Study Questions on a Two-Helix Binder for a Helix-Turn-Helix Protein

The target is a helix-turn-helix protein from an unclassified Butyrivibrio, and the sequence shown may be only one domain of it. Proteins with this fold commonly bind DNA.

Target sequence: MNSCAYSELYLHDAMSNLGELVEYLVEATPDIKPDDFFQMMIISGFAERFEKGDPMVVSGMSGTELHHRVLETCGFSDRTWPEPLIRFDTGVDYWCGYILAYYQWKKNISFARIFESLNYEKLAKLYNTGHTTSDDHALLLIENVSFSVASKTVTRIQAYRKLIGLSQKALADASGVNLRTLQQYEIRDKDINKASAEKVLSMARVLKCRPEDLMEK

The binder is a 65-residue miniprotein.

Starting binder sequence: GIEELKRLTREDRAEFIKLLAEFRAAPPGDVDDPDTPKGKIFAQMLELVARFNDYDRRMREEAAR

This is the structural model for those sequences.
């Protein structure tokens, strides 16, 4: 596990400000899709500054101010911006920005890399489960959705193994499943749906997921 | 003049929005590699951002006269 992206002193501001940004974005500028906004944040250079914990970007600007600066950089400098509406800081859009900032900080990866496999629709679908559990658990949900939707060629067992950072050998050793058998499950040379319950349960325990999460559909 | 710069901004903004849609639809790839579909579109969008910055600077200079 690499170190976090920047000082934890800025994390709360980064999370709340990105939550505010996404809530404002969806409510006040509905003509701009969240996924398009995130690409503008990347291309404008503000995403890189956010990722490095630039105090002016993660804390000095409010989320609403950051929204304006991103769009103005991307050709909307002649547009006027509505006043923010009453914030609830508990809705799906706020949560998406909030948890996205936490995910980026904790994993120390760029927004560009995150959005190679994640999009707003996938993230928003996690809200009902994710906002009622710990933020750390929500990060596992994000990684599960990213792998499970991104590829029909990537097996669920491989996705979950990579999610927690285990080698194939480490998973085999910890679960008691033969290494070659595990490798065959990962490339669909052997049907994991036909594995014994004992094997599936053992692998799920090591991978910290439900047994049904490993079954191919 | 200022009106011409505003026109160029609107025209390039329309192209930028079109490129965003194309970027979203393009196959996955390294945005920093201009030989990939996403990388080519990303480079075009970077050029437009540079133009927006230039237009904004020039408009500020004209307004200051």

The structures and the outcomes below are all computed by a model that predicts structures, and no experiment has checked them.

In the starting design, two binder helices lie against a target helix that presents Asp36, Gln39, Met40 and Ile43, and against a nearby stretch from Cys74 to Asp78. From the first binder helix, Phe16 sits on the target's Met40, Ile43 and Cys74, Leu20 covers Met40, and Phe23 covers Gln39. Arg24 forms a salt bridge with the target's Asp36, while Arg13 reaches Gly75, Phe76 and Asp78. From the second helix, Phe42, Met45, Leu46 and Val49 crowd around Ile43, Phe52 rests on Cys74 and Gly75, and Asp56 hydrogen-bonds to Ser77.

Each design below makes one substitution in the incumbent, the best design so far. A substitution is carried forward only if the prediction improves.

Q: Which direction does predicted binding move with Phe16→Gln? In the first binder helix, Phe16 packs on the target's Met40, Ile43 and Cys74.
A: Downward, by a plain margin, so the starting design remains the incumbent. The binder is modelled in a different pose, where Gln16 packs on the target's Leu163 and hydrogen-bonds to the backbone of Lys162 and Leu163. A likely reason is that polar glutamine cannot replace the greasy surface phenylalanine offers to Met40 and Ile43.

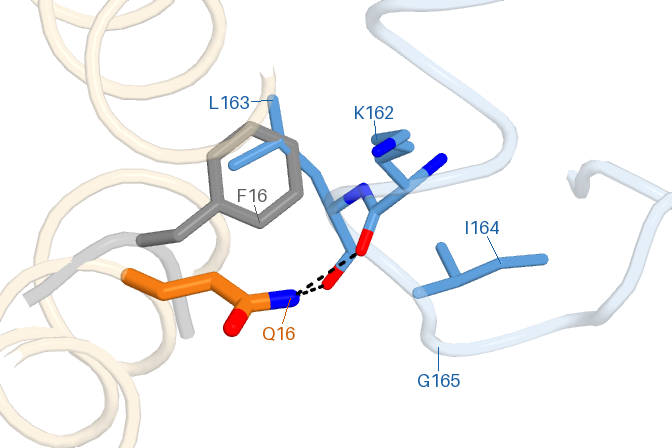
Close-up of Phe16→Gln, with the old side chain gray, the new one orange and the target's residues blue, including Lys162 and Leu163; the old binder is laid onto the new pose. Throughout, dashed lines are the polar contacts of just the one model drawn; the discussion ignores those that don't recur across predictions.

Q: Had the design carried Phe52→Arg, would the binder be expected to hold the target more firmly? Phe52, in the second helix, packs on the target's Cys74 and Gly75.
A: No, far less firmly, according to the prediction, and the incumbent stands. The model does not settle on a trustworthy placement, so no new contacts can be read. Arginine is charged and lacks an aromatic ring, which probably makes it a poor substitute against Cys74.

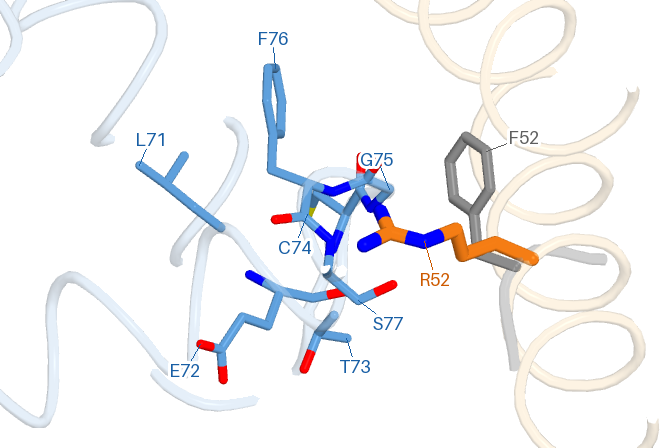
Close-up of Phe52→Arg, with the variant laid onto the earlier design's pose and target residues including Cys74 and Gly75 drawn.

Q: Quick sanity check on Asp56→Gln: predicted gain, loss, or wash? Asp56 lies further along the second helix and hydrogen-bonds to the target's Ser77.
A: Gain, a plain one, and Gln56 becomes part of the incumbent. The pose shifts, and the glutamine side chain now hydrogen-bonds to the backbone of the target's Glu72 while packing on Ser77. Its extra length over aspartate may be what lets it use both residues.

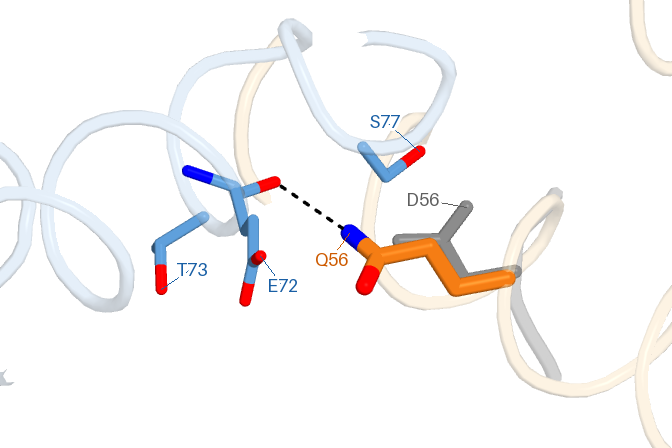
Close-up of Asp56→Gln beside the target's Glu72, Thr73 and Ser77.

Q: Indicate whether Val49→Ala raises, lowers, or preserves predicted binding to the target. Val49, in the middle of the second helix, packs on the target's Ile43.
A: Lowers it, by a large margin, so valine stays. The pose shifts and Ala49 makes only marginal contact with Ile43. The smaller side chain probably leaves too little hydrophobic surface against that isoleucine.

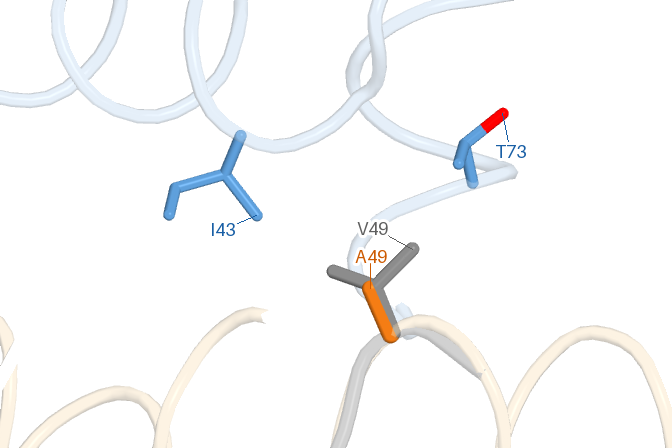
Close-up of Val49→Ala near the target's Ile43 and Thr73, with the old binder laid onto the new pose.

Q: Which direction does predicted binding move with Phe42→Gln? Phe42, early in the second helix, packs on the target's Ile42 and Ile43.
A: Upward, plainly, and Gln42 joins the incumbent. Gln42 keeps the packing on Ile43 but gives up Ile42. Elsewhere, the binder's Leu20 now packs on the target's Asp36, and Arg24 packs on Lys33 and Asp36. Perhaps this position does not need a large aromatic group, and a polar side chain suits it better.

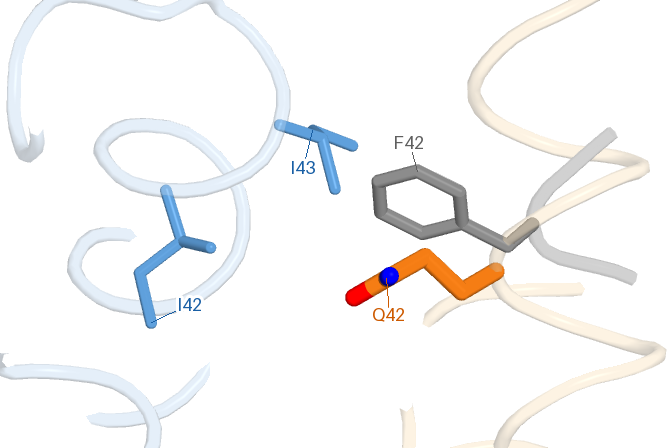
Close-up of Phe42→Gln beside the target's Ile42 and Ile43.

Q: Had the design carried Arg13→Leu, would the binder be expected to hold on more firmly? Arg13, in the first helix, hydrogen-bonds to the backbone of the target's Gly75, packs on Phe76 and forms a salt bridge with Asp78.
A: No, far less firmly, by the model's estimate, and arginine is kept. The variant has no reliable modelled placement, so its contacts remain unknown. Leucine has no charge to pair with Asp78 and no side-chain hydrogen bond to offer Gly75, a probable reason for the drop.

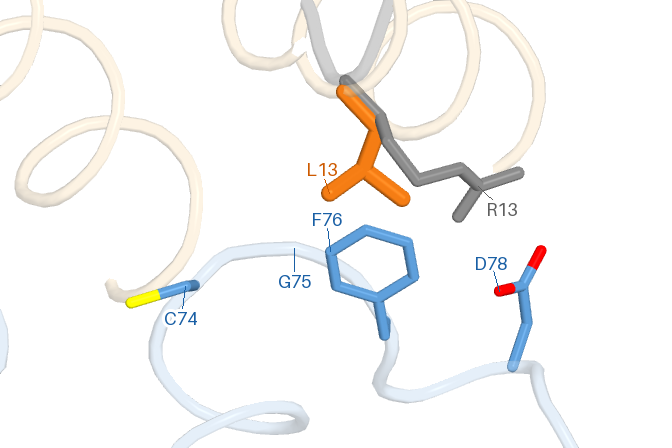
Close-up of Arg13→Leu, with the variant laid onto the earlier design's pose and the target's Cys74, Gly75, Phe76 and Asp78 drawn.

Q: Quick sanity check on Gln56→Glu: predicted gain, loss, or wash? In the incumbent, Gln56 hydrogen-bonds to the backbone of the target's Glu72 and packs on Ser77.
A: Wash. The incumbent keeps its glutamine. Glu56 hydrogen-bonds to Ser77 instead, so one polar contact replaces another. Glutamate is about as long as glutamine, which may matter more here than its negative charge.

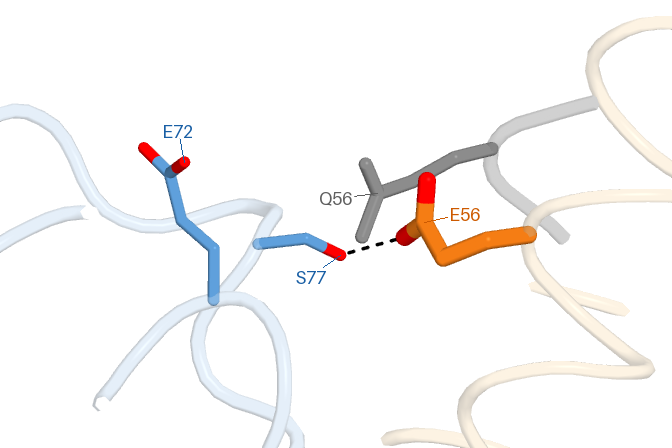
Close-up of Gln56→Glu beside the target's Glu72 and Ser77.

Q: Indicate whether Met45→Gln raises, lowers, or preserves predicted binding. Met45, in the second helix, packs on the target's Ile43.
A: Raises it, plainly, and Gln45 enters the incumbent. The new side chain still packs on Ile43 and adds a hydrogen bond to the target's Gln39. Methionine cannot make such a bond with its side chain as glutamine can, so the added polar partner is a reasonable explanation.

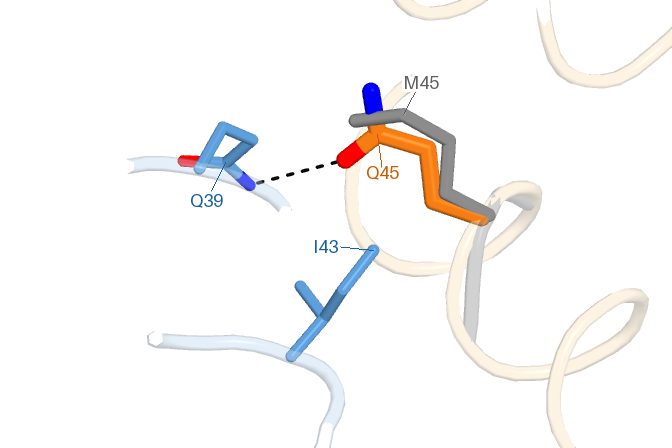
Close-up of Met45→Gln near the target's Gln39 and Ile43, with the old binder laid onto the new pose.

Q: Which direction does predicted binding move with Leu20→Tyr? Leu20, in the first helix, packs on the target's Asp36, Gln39 and Met40.
A: Downward, and steeply, so leucine remains. Tyr20 touches the same three residues, but the pose shifts: the binder's Phe16 loses its packing on Met40, and Arg24 loses its contact with Lys33. The bulkier ring may disturb its neighbours, though its own contacts alone do not explain so large a drop.

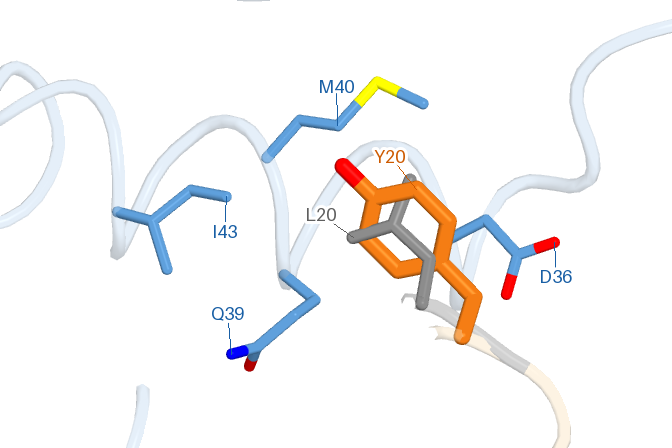
Close-up of Leu20→Tyr near the target's Asp36, Gln39, Met40 and Ile43, with the old binder laid onto the new pose.

Q: Had the design carried Asp32→Phe, would the binder be expected to hold the target more firmly? Asp32 sits in the loop joining the helices and has no steady contact with the target.
A: No, about as firmly as before, on this prediction, and the incumbent is unchanged. The pose shifts and Phe32 packs on the target's Ala112 and Arg113, while the binder's Arg24 is no longer crowded by the like-charged Lys33. Why these changes bring no net benefit is not clear from the contacts.

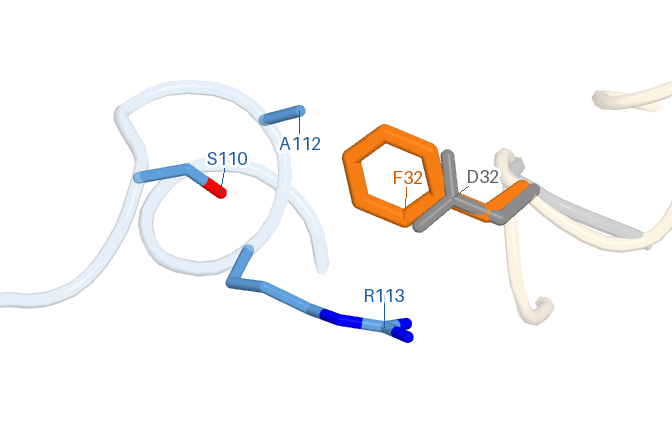
Close-up of Asp32→Phe near the target's Ser110, Ala112 and Arg113, with the old binder laid onto the new pose.

Q: Quick sanity check on Gln42→Glu: predicted gain, loss, or wash? In the incumbent, Gln42 hydrogen-bonds to the target's Gln39 and packs on Ile43.
A: Wash, so glutamine stays. Glu42 keeps both contacts, which probably accounts for the level result. The pose also shifts, and Val31 in the binder's loop now packs on the target's Ala112 and Glu116, with its backbone hydrogen-bonding to Glu116.

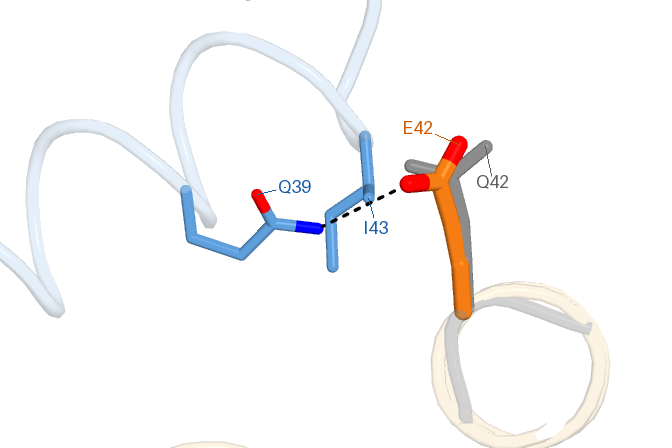
Close-up of Gln42→Glu near the target's Gln39 and Ile43, with the old binder laid onto the new pose.

Q: Indicate whether Leu46→Tyr raises, lowers, or preserves predicted binding. Leu46, in the second helix, packs on the target's Ile43.
A: Preserves it, and the incumbent keeps leucine. Despite a shift in pose, Tyr46 still packs on Ile43. That retained contact is the likeliest reason for so little change.

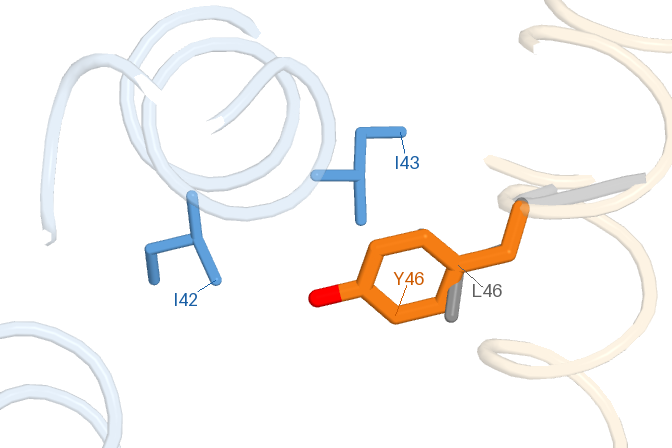
Close-up of Leu46→Tyr beside the target's Ile42 and Ile43.

Q: Which direction does predicted binding move with Leu46→Lys, at the same position over the target's Ile43?
A: Nowhere; it stays flat, and leucine is retained. Lys46 also packs on Ile43, perhaps through the carbon chain below its charge. With the shifted pose, the binder's Pro27 packs on the target's Ala159, and the backbone of the binder's Asp35 hydrogen-bonds to Tyr160. That same Asp35 also comes close to the target's Asp213, a pairing of like charges.

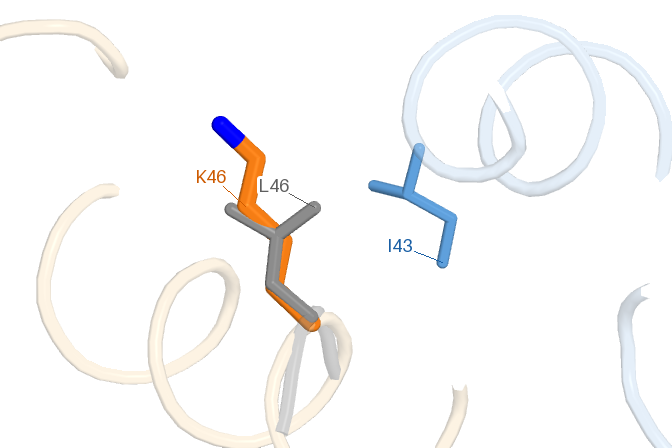
Close-up of Leu46→Lys near the target's Ile43, with the old binder laid onto the new pose.

Q: Had the design carried Val49→Leu, would the binder be expected to hold on more firmly? Val49 packs on the target's Ile43.
A: No, about as firmly as before, the model suggests, so valine stays. Leu49 keeps Ile43 and also packs on Cys74, while the binder's Arg24 no longer sits close to Lys33. Leucine probably preserves the hydrophobic cover that Ile43 needs.

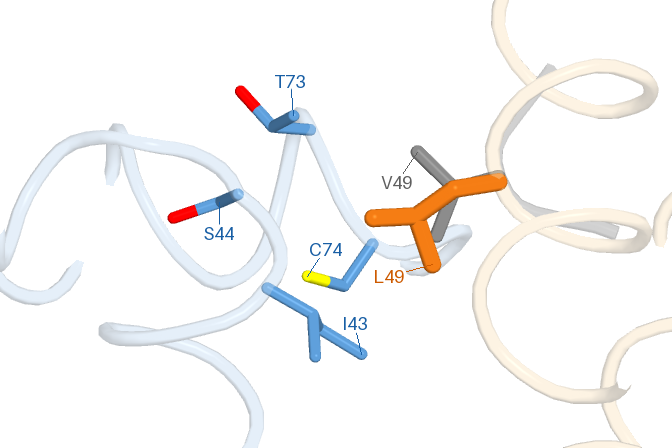
Close-up of Val49→Leu beside the target's Ile43, Ser44, Thr73 and Cys74.

Q: Quick sanity check on Leu20→Lys: predicted gain, loss, or wash? Leu20 packs on the target's Asp36, Gln39 and Met40.
A: Loss, a large one, and leucine is kept. No dependable placement emerges, so the new contacts cannot be described. Lysine could in principle attract Asp36, but its charge is probably a poor match for Met40.

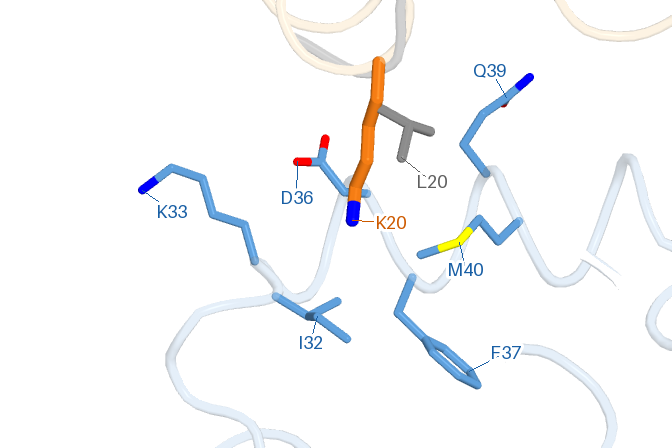
Close-up of Leu20→Lys, with the variant laid onto the earlier design's pose and target residues including Asp36, Gln39 and Met40 drawn.

Q: Indicate whether Gln56→Arg raises, lowers, or preserves predicted binding. Gln56 hydrogen-bonds to the backbone of the target's Glu72.
A: Preserves it, and the incumbent holds. Arg56 makes the same hydrogen bond and also packs on Ser77, while the binder's Arg24 moves away from Lys33. Another long, polar side chain seems able to do the same job here.

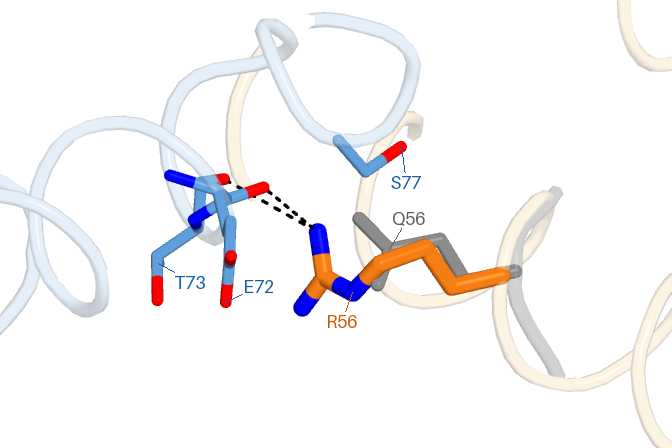
Close-up of Gln56→Arg beside the target's Glu72, Thr73 and Ser77.

Q: Which direction does predicted binding move with Asp33→Leu? Asp33 is a loop residue with no steady contact with the target.
A: Downward, by a large margin, so aspartate remains. The model cannot place this variant with confidence, and because the old residue touched nothing consistently, the contacts do not explain the fall.

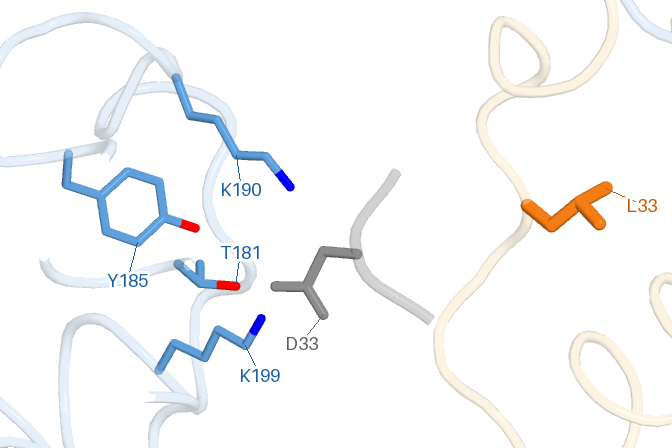
Close-up of Asp33→Leu, with the variant laid onto the earlier design's pose and the target's Thr181, Tyr185, Lys190 and Lys199 drawn.

Q: Had the design carried Asp33→Tyr, at that same loop position, would the binder be expected to hold the target more firmly?
A: No, about as firmly as before, by prediction, and the incumbent stays as it is. The pose shifts and Tyr33 packs on the target's Arg156, a contact that brings no visible advantage. Since tyrosine also removes the aspartate's charge, losing that charge cannot by itself account for the drop with leucine.

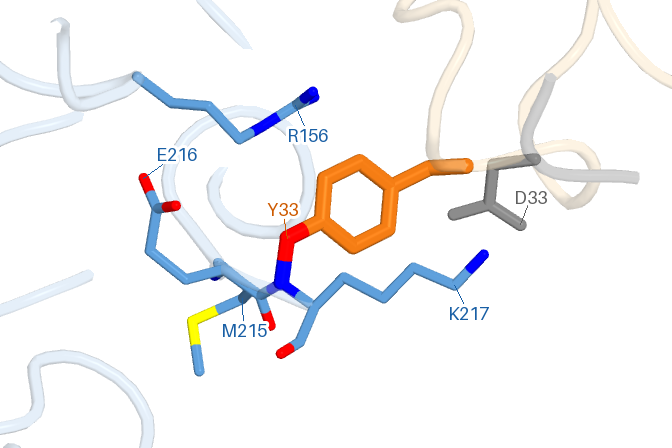
Close-up of Asp33→Tyr near the target's Arg156, Met215, Glu216 and Lys217, with the old binder laid onto the new pose.

The overall best design is the incumbent that carries Phe42→Gln, Met45→Gln and Asp56→Gln, and it is predicted to bind far better than the starting design.

Final binder sequence: GIEELKRLTREDRAEFIKLLAEFRAAPPGDVDDPDTPKGKIQAQQLELVARFNDYQRRMREEAAR

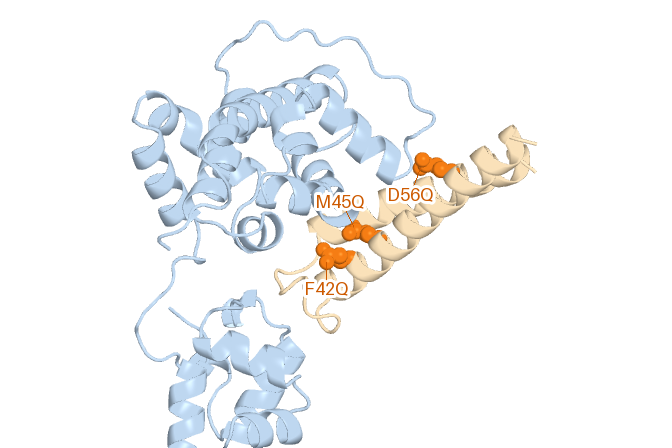
The whole final complex, with the target pale blue, the binder pale orange and the side chains that differ from the start shown as orange spheres.

What does this target want from a binder? The predictions favor a hydrophobic centre with polar contacts around it. In the first helix, position 16 favors phenylalanine over glutamine against the target's Met40, Ile43 and Cys74. Position 20 favors leucine, since both a bulkier aromatic and a charged side chain are predicted to cost a great deal. In the second helix, position 49 needs enough hydrophobic bulk to cover Ile43: valine and leucine serve equally, alanine does not. Position 52 favors phenylalanine over arginine beside Cys74 and Gly75.

Polar groups earn their place nearby. Arginine at position 13 is favored over leucine where Gly75 and Asp78 offer a hydrogen bond and a salt bridge. Glutamine is favored at positions 42 and 45, close to the target's Gln39 and Ile43, and glutamate does as well at 42. At position 56, the longer glutamine, glutamate and arginine are predicted to be interchangeable near Glu72 and Ser77, and glutamine outdoes the shorter aspartate. Position 46 is tolerant, accepting leucine, tyrosine or lysine over Ile43.

The predictions advise against trimming the side chain at 49, or placing the polar or charged replacements tried here at 16, 20 and 52. The loop calls for more caution: new contacts from positions 32 and 33 bring no predicted gain, and leucine at 33 is strongly disfavored for reasons the contacts do not reveal.